# Reading mutations in a nanobody against a NadR/Ttd14 AAA domain protein

The target is a NadR/Ttd14 AAA domain-containing protein from Flavobacteriaceae, possibly just one domain of it: MNTIIGLRGKGGSGKTTTIGKLFELLEKNGYEIQSSSFGKIGIDFKAILIKKNIKIGLSSWGDSYDLVFNALKELMDDECMICVCACRTYDRINPGTNAAITQFTNYKHKFIEKTVANNTITIDEASSKDADVLFAEIEKLFKI

The binder is a nanobody (VHH) that starts as: EVQLVESGGGLVQAGGSLRLSCVASGIAVKHKILAWYRQPPGNERDWVATIIGTATAYADSVKGRFTVSRDNAKNTLYLQMNSLEPEDTATYYCWDLVNNIWGQGTLVTVSS

A model of the two together, with the target as the first chain:
């Protein structure tokens, strides 16, 4: 079943970095970017990766309902089987980023919470850990 | 330790060409999301080009004139700049999105 995985975290917690690290993990593992799929908005990006018949969409923009909704809609229109996107732990405005994800009832929804950086784990270390978790979730869905 | 070092900047007349290099250490440039930015004198950094996997993307102001590429064997990111215009005058930086590491920059001056 097609799945949306929402990476939930506060602004500045490393969600974009985490999704970038996930891109790198996917490419190292044989996924290739679909050349026409790359989109950039400020420091955030969207990309679609393909390995054999598996199509995975990534979007790192997670600050508003419209950004999350529009990014997911584009990935789904391109028939991505798994969409990984960013969203907020706590939305400032209703409807918010969590609502943008859950309204797609034809996809299964899974949320992965961003690891919070502190005195013992940096934002980079937390992002690497979370990227590994996201990668493992993707592999689990395809039983690779 | 990840480092990016740009080179190849200089003075060139309008209509000329330059190739900038960004040599990476501490990472392999293969598989990375890498970009060129530029900072015109007295202004903010503006995005120029990104290379991600086999895909490239360009700012509208440089499309058709600039080409980003990488050489994995030399661990180097390139920016080929053709048909240079005075408004291309800036300090050019390479950037690694995931590591959030910037180079120190290389100055390009395009004279009319």
């Amino acid at each position: 079943m097609n799945t949306i995985i929402g990476l939930r975290g506060k602004g500045g917690s490393g969600k974009t970095t985490t999704i970038g690290k996930l891109f790198e993990l996917l490419e190292k593992n044989g996924y290739e970017i679909q050349s026409s799929s790359f989109g950039k908005i400020g420091i955030d990006f969207k990309a679609i990766l393909i390995k054999k018949n598996i199509k995975i969409g990534l979007s790192s923009w997670g600050d508003s309902y419209d950004l999350v909704f529009n990014a997911l809609k584009e990935l789904m229109d391109d028939e991505c089987m798994i969409c990984v996107c960013a969203c907020r732990t706590y939305d400032r405005i209703n409807p918010g980023t969590n609502a943008a994800i859950t309204q797609f009832t034809n996809y299964k929804h899974k949320f992965i919470e961003k690891t919070v950086a502190n005195n013992t784990i940096t934002i980079d270390e937390a992002s690497s850990k979370d990227a590994d978790v996201l990668f493992a979730e993707i592999e689990k869905l395809f039983k690779i | 330790e990840v480092q990016l070092v740009e080179s190849g900047g200089g003075l060139v007349q309008a209509g000329g060409s330059l190739r900038l290099s960004c040599v990476a250490s501490g990472i392999a440039v293969k598989h990375k999301i890498l970009a060129w930015y530029r900072q015109p004198p007295g202004n903010e950094r503006d995005w120029v080009a990104t290379i991600i996997g086999t895909a490239t993307a360009y700012a509208d102001s440089v499309k058709g004139r600039f080409t980003v590429s990488r050489d994995n064997a030399k661990n180097t990111l390139y920016l080929q700049m053709n048909s240079l215009e005075p408004e291309d005058t800036a300090t050019y930086y390479c950037w690694d999105l995931v590591n959030n590491i910037w180079g120190q920059g290389t100055l390009v001056t395009v004279s009319s």

The site combines a helical face bearing target G20, K21, F23, E24, E27 and K28 with loop and strand residues, including target I33, S35, F38, K40, I43 and F45. Residues are numbered sequentially along each chain, not by an antibody scheme.

Every structure and binding effect described here is predicted by computation, not measured. Each variant is compared with the parent, the best design up to that point.

## 1. I52L

Problem: Binder I52, in CDR2, packs against target F23, I33 and F38. What does I52L do?

Solution: The variant ranks about level with the parent, which stays. Leucine keeps those contacts and adds target F45, while binder Y37 loses its hydrogen bond to target K40. This hydrophobic patch seems to accommodate either isomer.

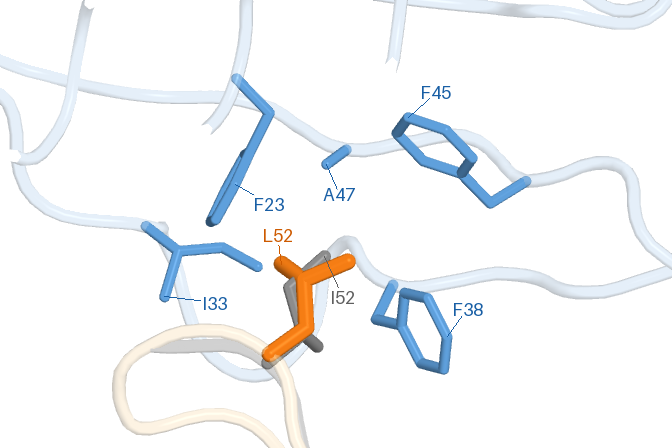
I52L beside target F23, I33, F38 and F45, with the old side chain gray, the new one orange and target residues blue. In every panel, a dashed line is a polar contact in that particular model; only those that persist from model to model count as bonds in the text.

## 2. I33V

Problem: Binder I33, in CDR1, rests on target F23 and F45. How does I33V compare?

Solution: It ranks worse and is dropped. The variant cannot be placed with confidence, so its contacts are unknown. Valine, one carbon shorter, may fit less snugly against the two rings.

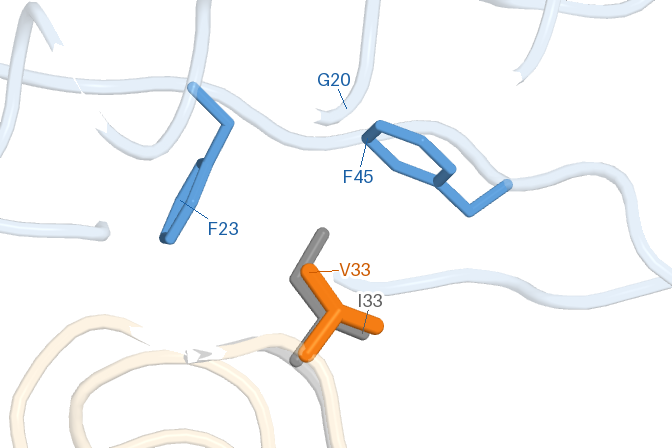
I33V with target G20, F23 and F45.

## 3. N99T

Problem: Binder N99, in CDR3, has no consistent contact with the target. What follows from N99T?

Solution: This is a large predicted gain, and the variant becomes the parent. Threonine makes no lasting contact either, and the bond from binder Y37 to target K40 disappears. The contacts do not explain the gain, though an effect on loop shape is possible.

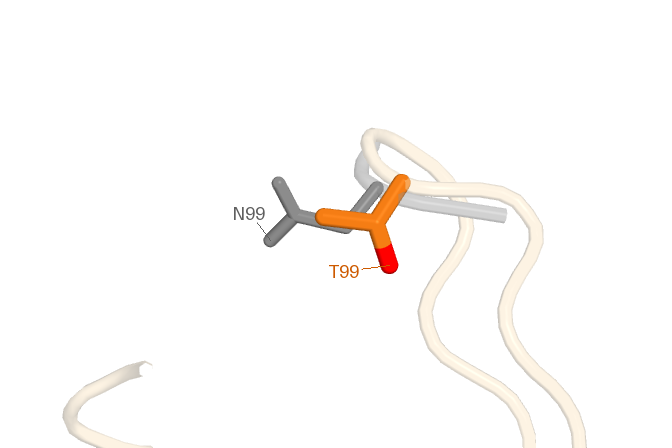
N99T, with no target residue near enough to draw.

## 4. A55E

Problem: Binder A55, in CDR2, lies against target I33 and S35. How does A55E fare?

Solution: It ranks better and is carried forward with T99. Glutamate retains the packing and hydrogen-bonds to the backbone of target S36. Its length probably lets it anchor this loop in a way that a methyl group cannot.

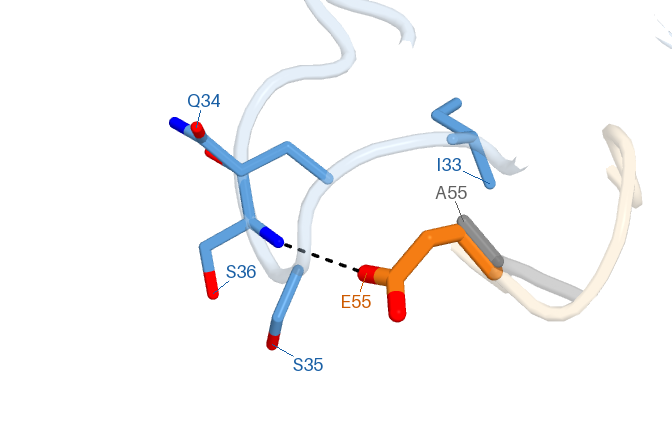
A55E with target I33, Q34, S35 and S36.

## 5. I52L

Problem: In the parent carrying E55 and T99, binder I52 still touches target F23, I33 and F38. What does I52L do here?

Solution: The mutation is computed to be unfavorable and is not kept. Leucine touches the same residues, this time without target F45, and binder K32 moves away from the like charge of target K28. Neither observation clearly accounts for the loss.

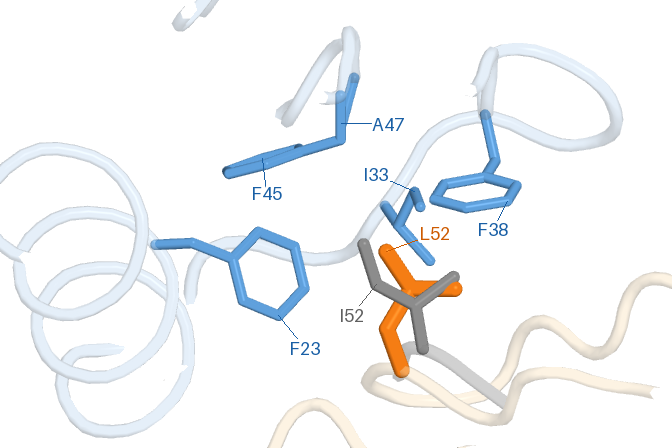
I52L among target F23, I33, F38 and F45.

## 6. G53D

Problem: Binder G53, in CDR2, only grazes target F23, E27 and I33. What is the effect of G53D?

Solution: A large predicted loss leaves the parent in place. No reliable pose emerges. Aspartate may crowd a tight spot, repel target E27 or disturb a backbone shape that needs glycine.

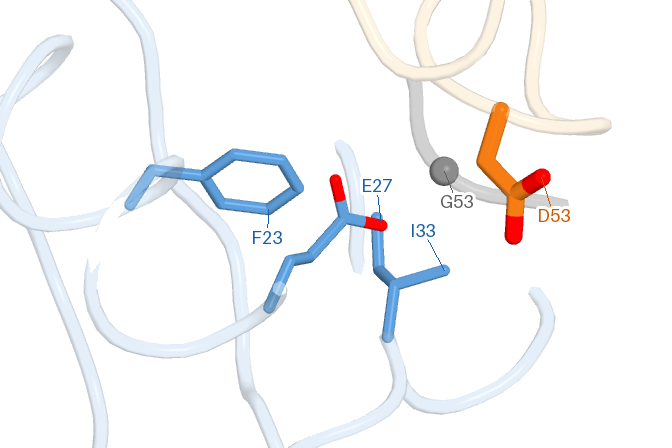
G53D near target F23, E27 and I33.

## 7. W95F

Problem: Binder W95, in CDR3, packs against target I43. Where does W95F rank?

Solution: It ranks far worse and is discarded. Phenylalanine has no stable contact with the target, suggesting that the larger ring system of tryptophan is needed to reach target I43.

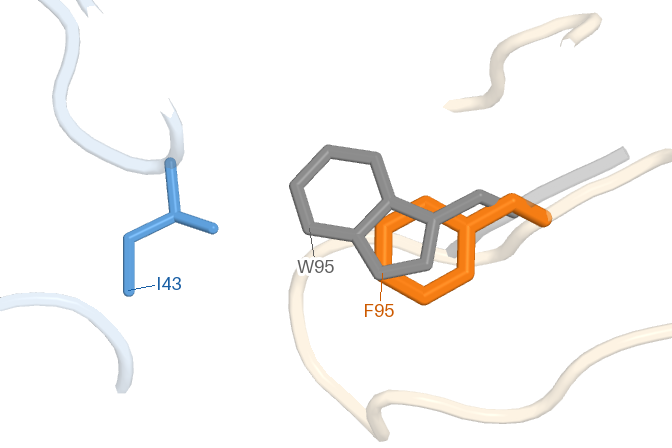
W95F with target I43.

## 8. H31P

Problem: Binder H31, in CDR1, hydrogen-bonds to target E27 and packs against target E27 and K28. What happens with H31P?

Solution: The variant is computed to be strongly unfavorable, so histidine stays. Proline merely brushes target E24. Binder K32 trades its salt bridge with target E24 for one with E27, gains a backbone hydrogen bond to E24 and moves away from target K28. Binder I33 loses target F45. Proline cannot donate a hydrogen bond, and its rigid ring probably shifts CDR1.

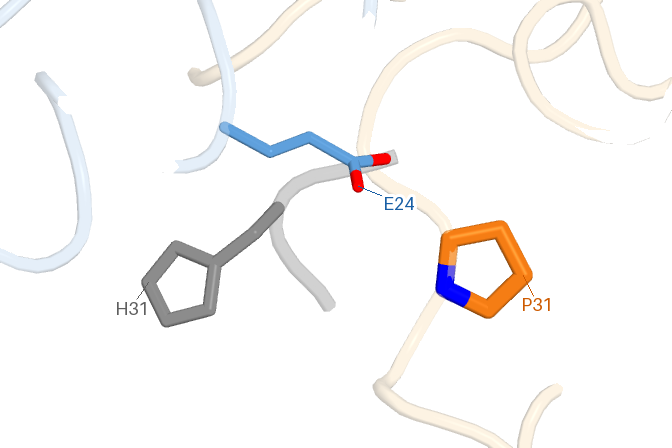
H31P near target E24, with the old binder laid onto the new pose.

## 9. E55S

Problem: Binder E55 packs on target I33 and S35 and bonds to the backbone of target S36. What does E55S change?

Solution: The variant ranks far worse, and glutamate remains. Serine touches only target I33, and the salt bridge from binder K32 to target E24 also goes. Serine seems too short to reach S36. So is the original alanine, however, so the other lost contacts may contribute to the size of the drop.

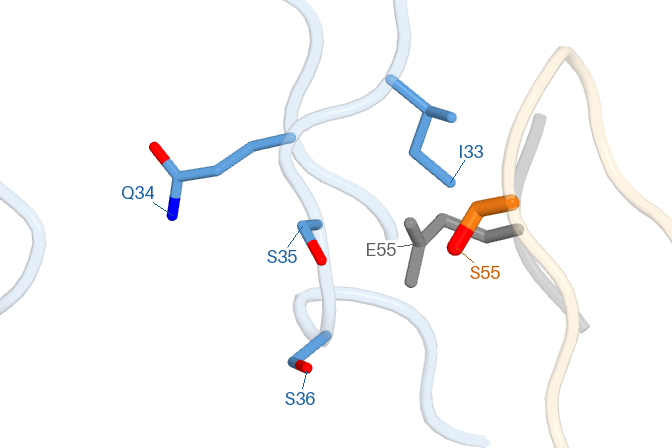
E55S with target I33, Q34, S35 and S36.

## 10. K32N

Problem: Binder K32, in CDR1, packs against target E24 and forms a salt bridge with it, while sitting near the positive target K28. How does K32N compare?

Solution: The result is a predicted loss, and the parent stands. Asparagine makes only a hydrogen bond to target E24. The salt bridge and packing apparently outweigh any repulsion from target K28.

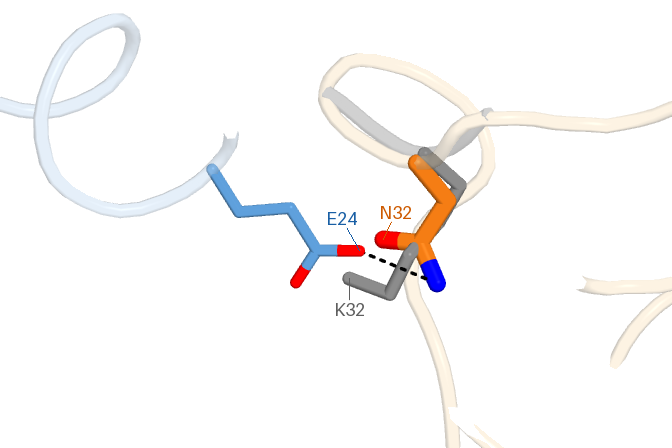
K32N with target E24.

## 11. V98G

Problem: Binder V98, in CDR3, packs on target G20 and K21. What comes of V98G?

Solution: It is computed to be favorable and joins E55 and T99 in the parent. The glycine backbone hydrogen-bonds to target K21, binder L97 gains packing on target T16, and binder K32 is no longer close to target K28. Removing the branched side chain may let CDR3 settle nearer the helix.

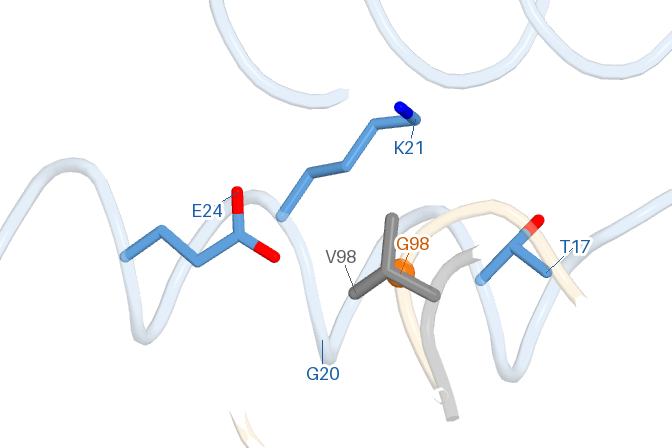
V98G with target T17, G20, K21 and E24.

## 12. L97F

Problem: Binder L97, in CDR3, sits against target T16 and F45. How does L97F fare?

Solution: It ranks worse, so leucine is retained. Phenylalanine keeps both contacts and adds target G20, while binder I33 gains packing on G20 and a backbone hydrogen bond to target E24. These additions do not explain a loss, but the bulkier ring may strain the fit.

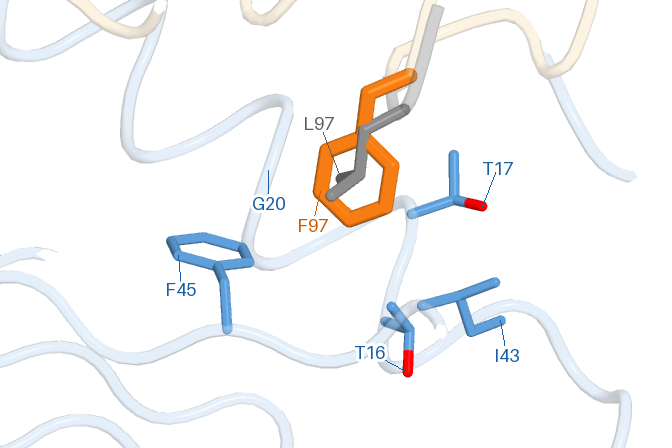
L97F with target T16, G20, I43 and F45.

## 13. G98A

Problem: Binder G98 makes a backbone hydrogen bond to target K21. What does G98A do?

Solution: The ranking hardly moves, and the parent keeps glycine. Alanine replaces the bond with packing on target G20 and K21. Since valine also packs there, small size may matter more than that particular bond.

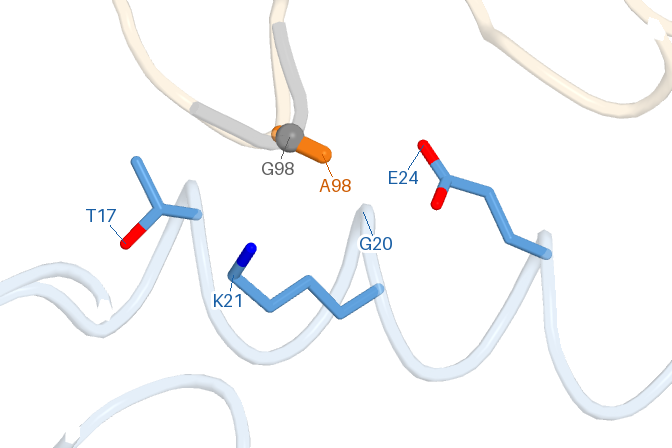
G98A with target T17, G20, K21 and E24.

## 14. I52L

Problem: With G98 now in the parent, binder I52 contacts target F23, I33 and F38. How does I52L rank in this setting?

Solution: It comes out about even and is not adopted. The contacts are unchanged. Leucine appears to fit the patch, but offers no predicted advantage in any of these parents.

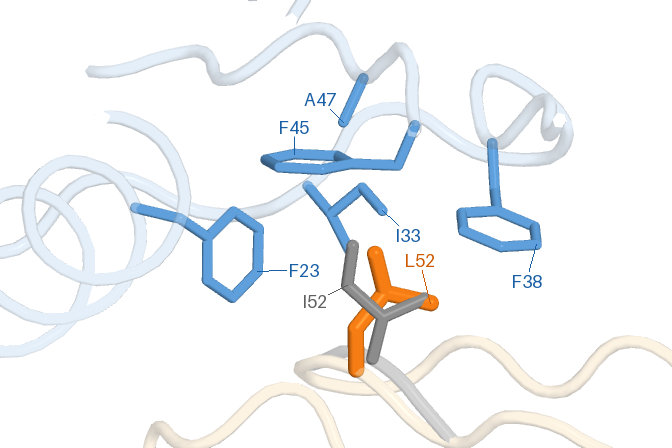
I52L alongside target F23, I33, F38 and F45.

## 15. G53E

Problem: Binder G53 makes only glancing contact with target F23, E27 and I33. What is the result of G53E?

Solution: It ranks far worse and is set aside. As with aspartate, the binder's placement is uncertain. Both mutations add bulk and negative charge while removing glycine's flexibility, so these possible causes cannot be separated.

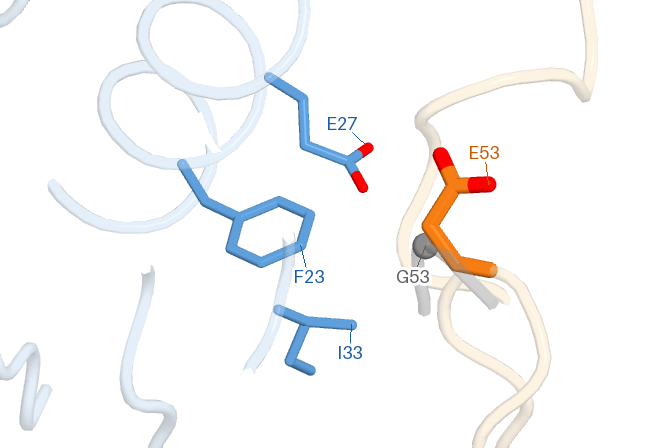
G53E near target F23, E27 and I33.

## 16. I33E

Problem: Binder I33 packs against the rings of target F23 and F45. What follows from I33E?

Solution: The predicted loss is large, and isoleucine stays. The variant has no dependable pose. Burying a carboxylate against hydrophobic rings is probably costly.

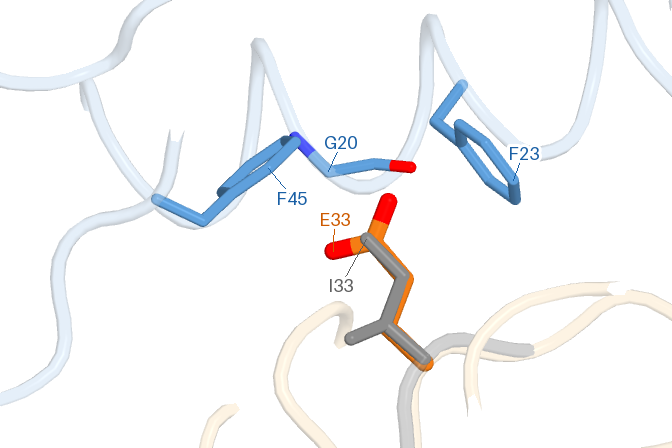
I33E with target G20, F23 and F45, the variant laid onto the earlier design's pose.

## 17. A57G

Problem: Binder A57, in CDR2, packs on target F38. How does A57G compare?

Solution: The mutation is computed to be roughly neutral, and the parent is unchanged. Glycine scarcely reaches target F38, which suggests that the alanine methyl contributes little.

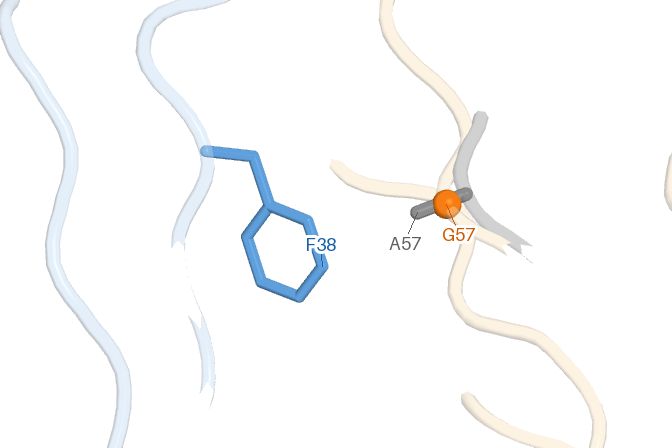
A57G with target F38.

## The resulting design

The best design overall carries A55E, V98G and N99T. It ranks far better than the start, and its interface is predicted with confidence.

Its sequence is: EVQLVESGGGLVQAGGSLRLSCVASGIAVKHKILAWYRQPPGNERDWVATIIGTETAYADSVKGRFTVSRDNAKNTLYLQMNSLEPEDTATYYCWDLGTNIWGQGTLVTVSS

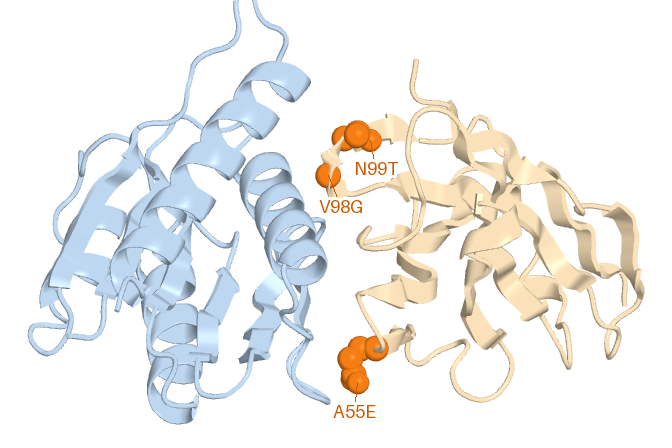
The final complex, with the target pale blue, the binder pale orange and the side chains that differ from the start as orange spheres.

## What this target wants from a binder

The predictions favor hydrophobic packing on target F23, I33, F38, I43 and F45. On the binder, that means isoleucine at 33 and 52, tryptophan at 95 and leucine at 97, which also reaches target T16. Leucine at 52 is at best equivalent.

Among polar contacts, they favor binder H31 against target E27, binder K32 paired with target E24, and binder E55 reaching the backbone of target S36. Binder position 98 does best with glycine or alanine beside target G20 and K21, and 57 accepts either. Threonine is strongly preferred to asparagine at binder 99, for reasons the contacts do not reveal.

The binder changes computed to be unfavorable, and so worth avoiding, are acidic residues at 33 or 53, proline at 31, phenylalanine at 97, and the smaller replacements I33V, K32N, E55S and W95F.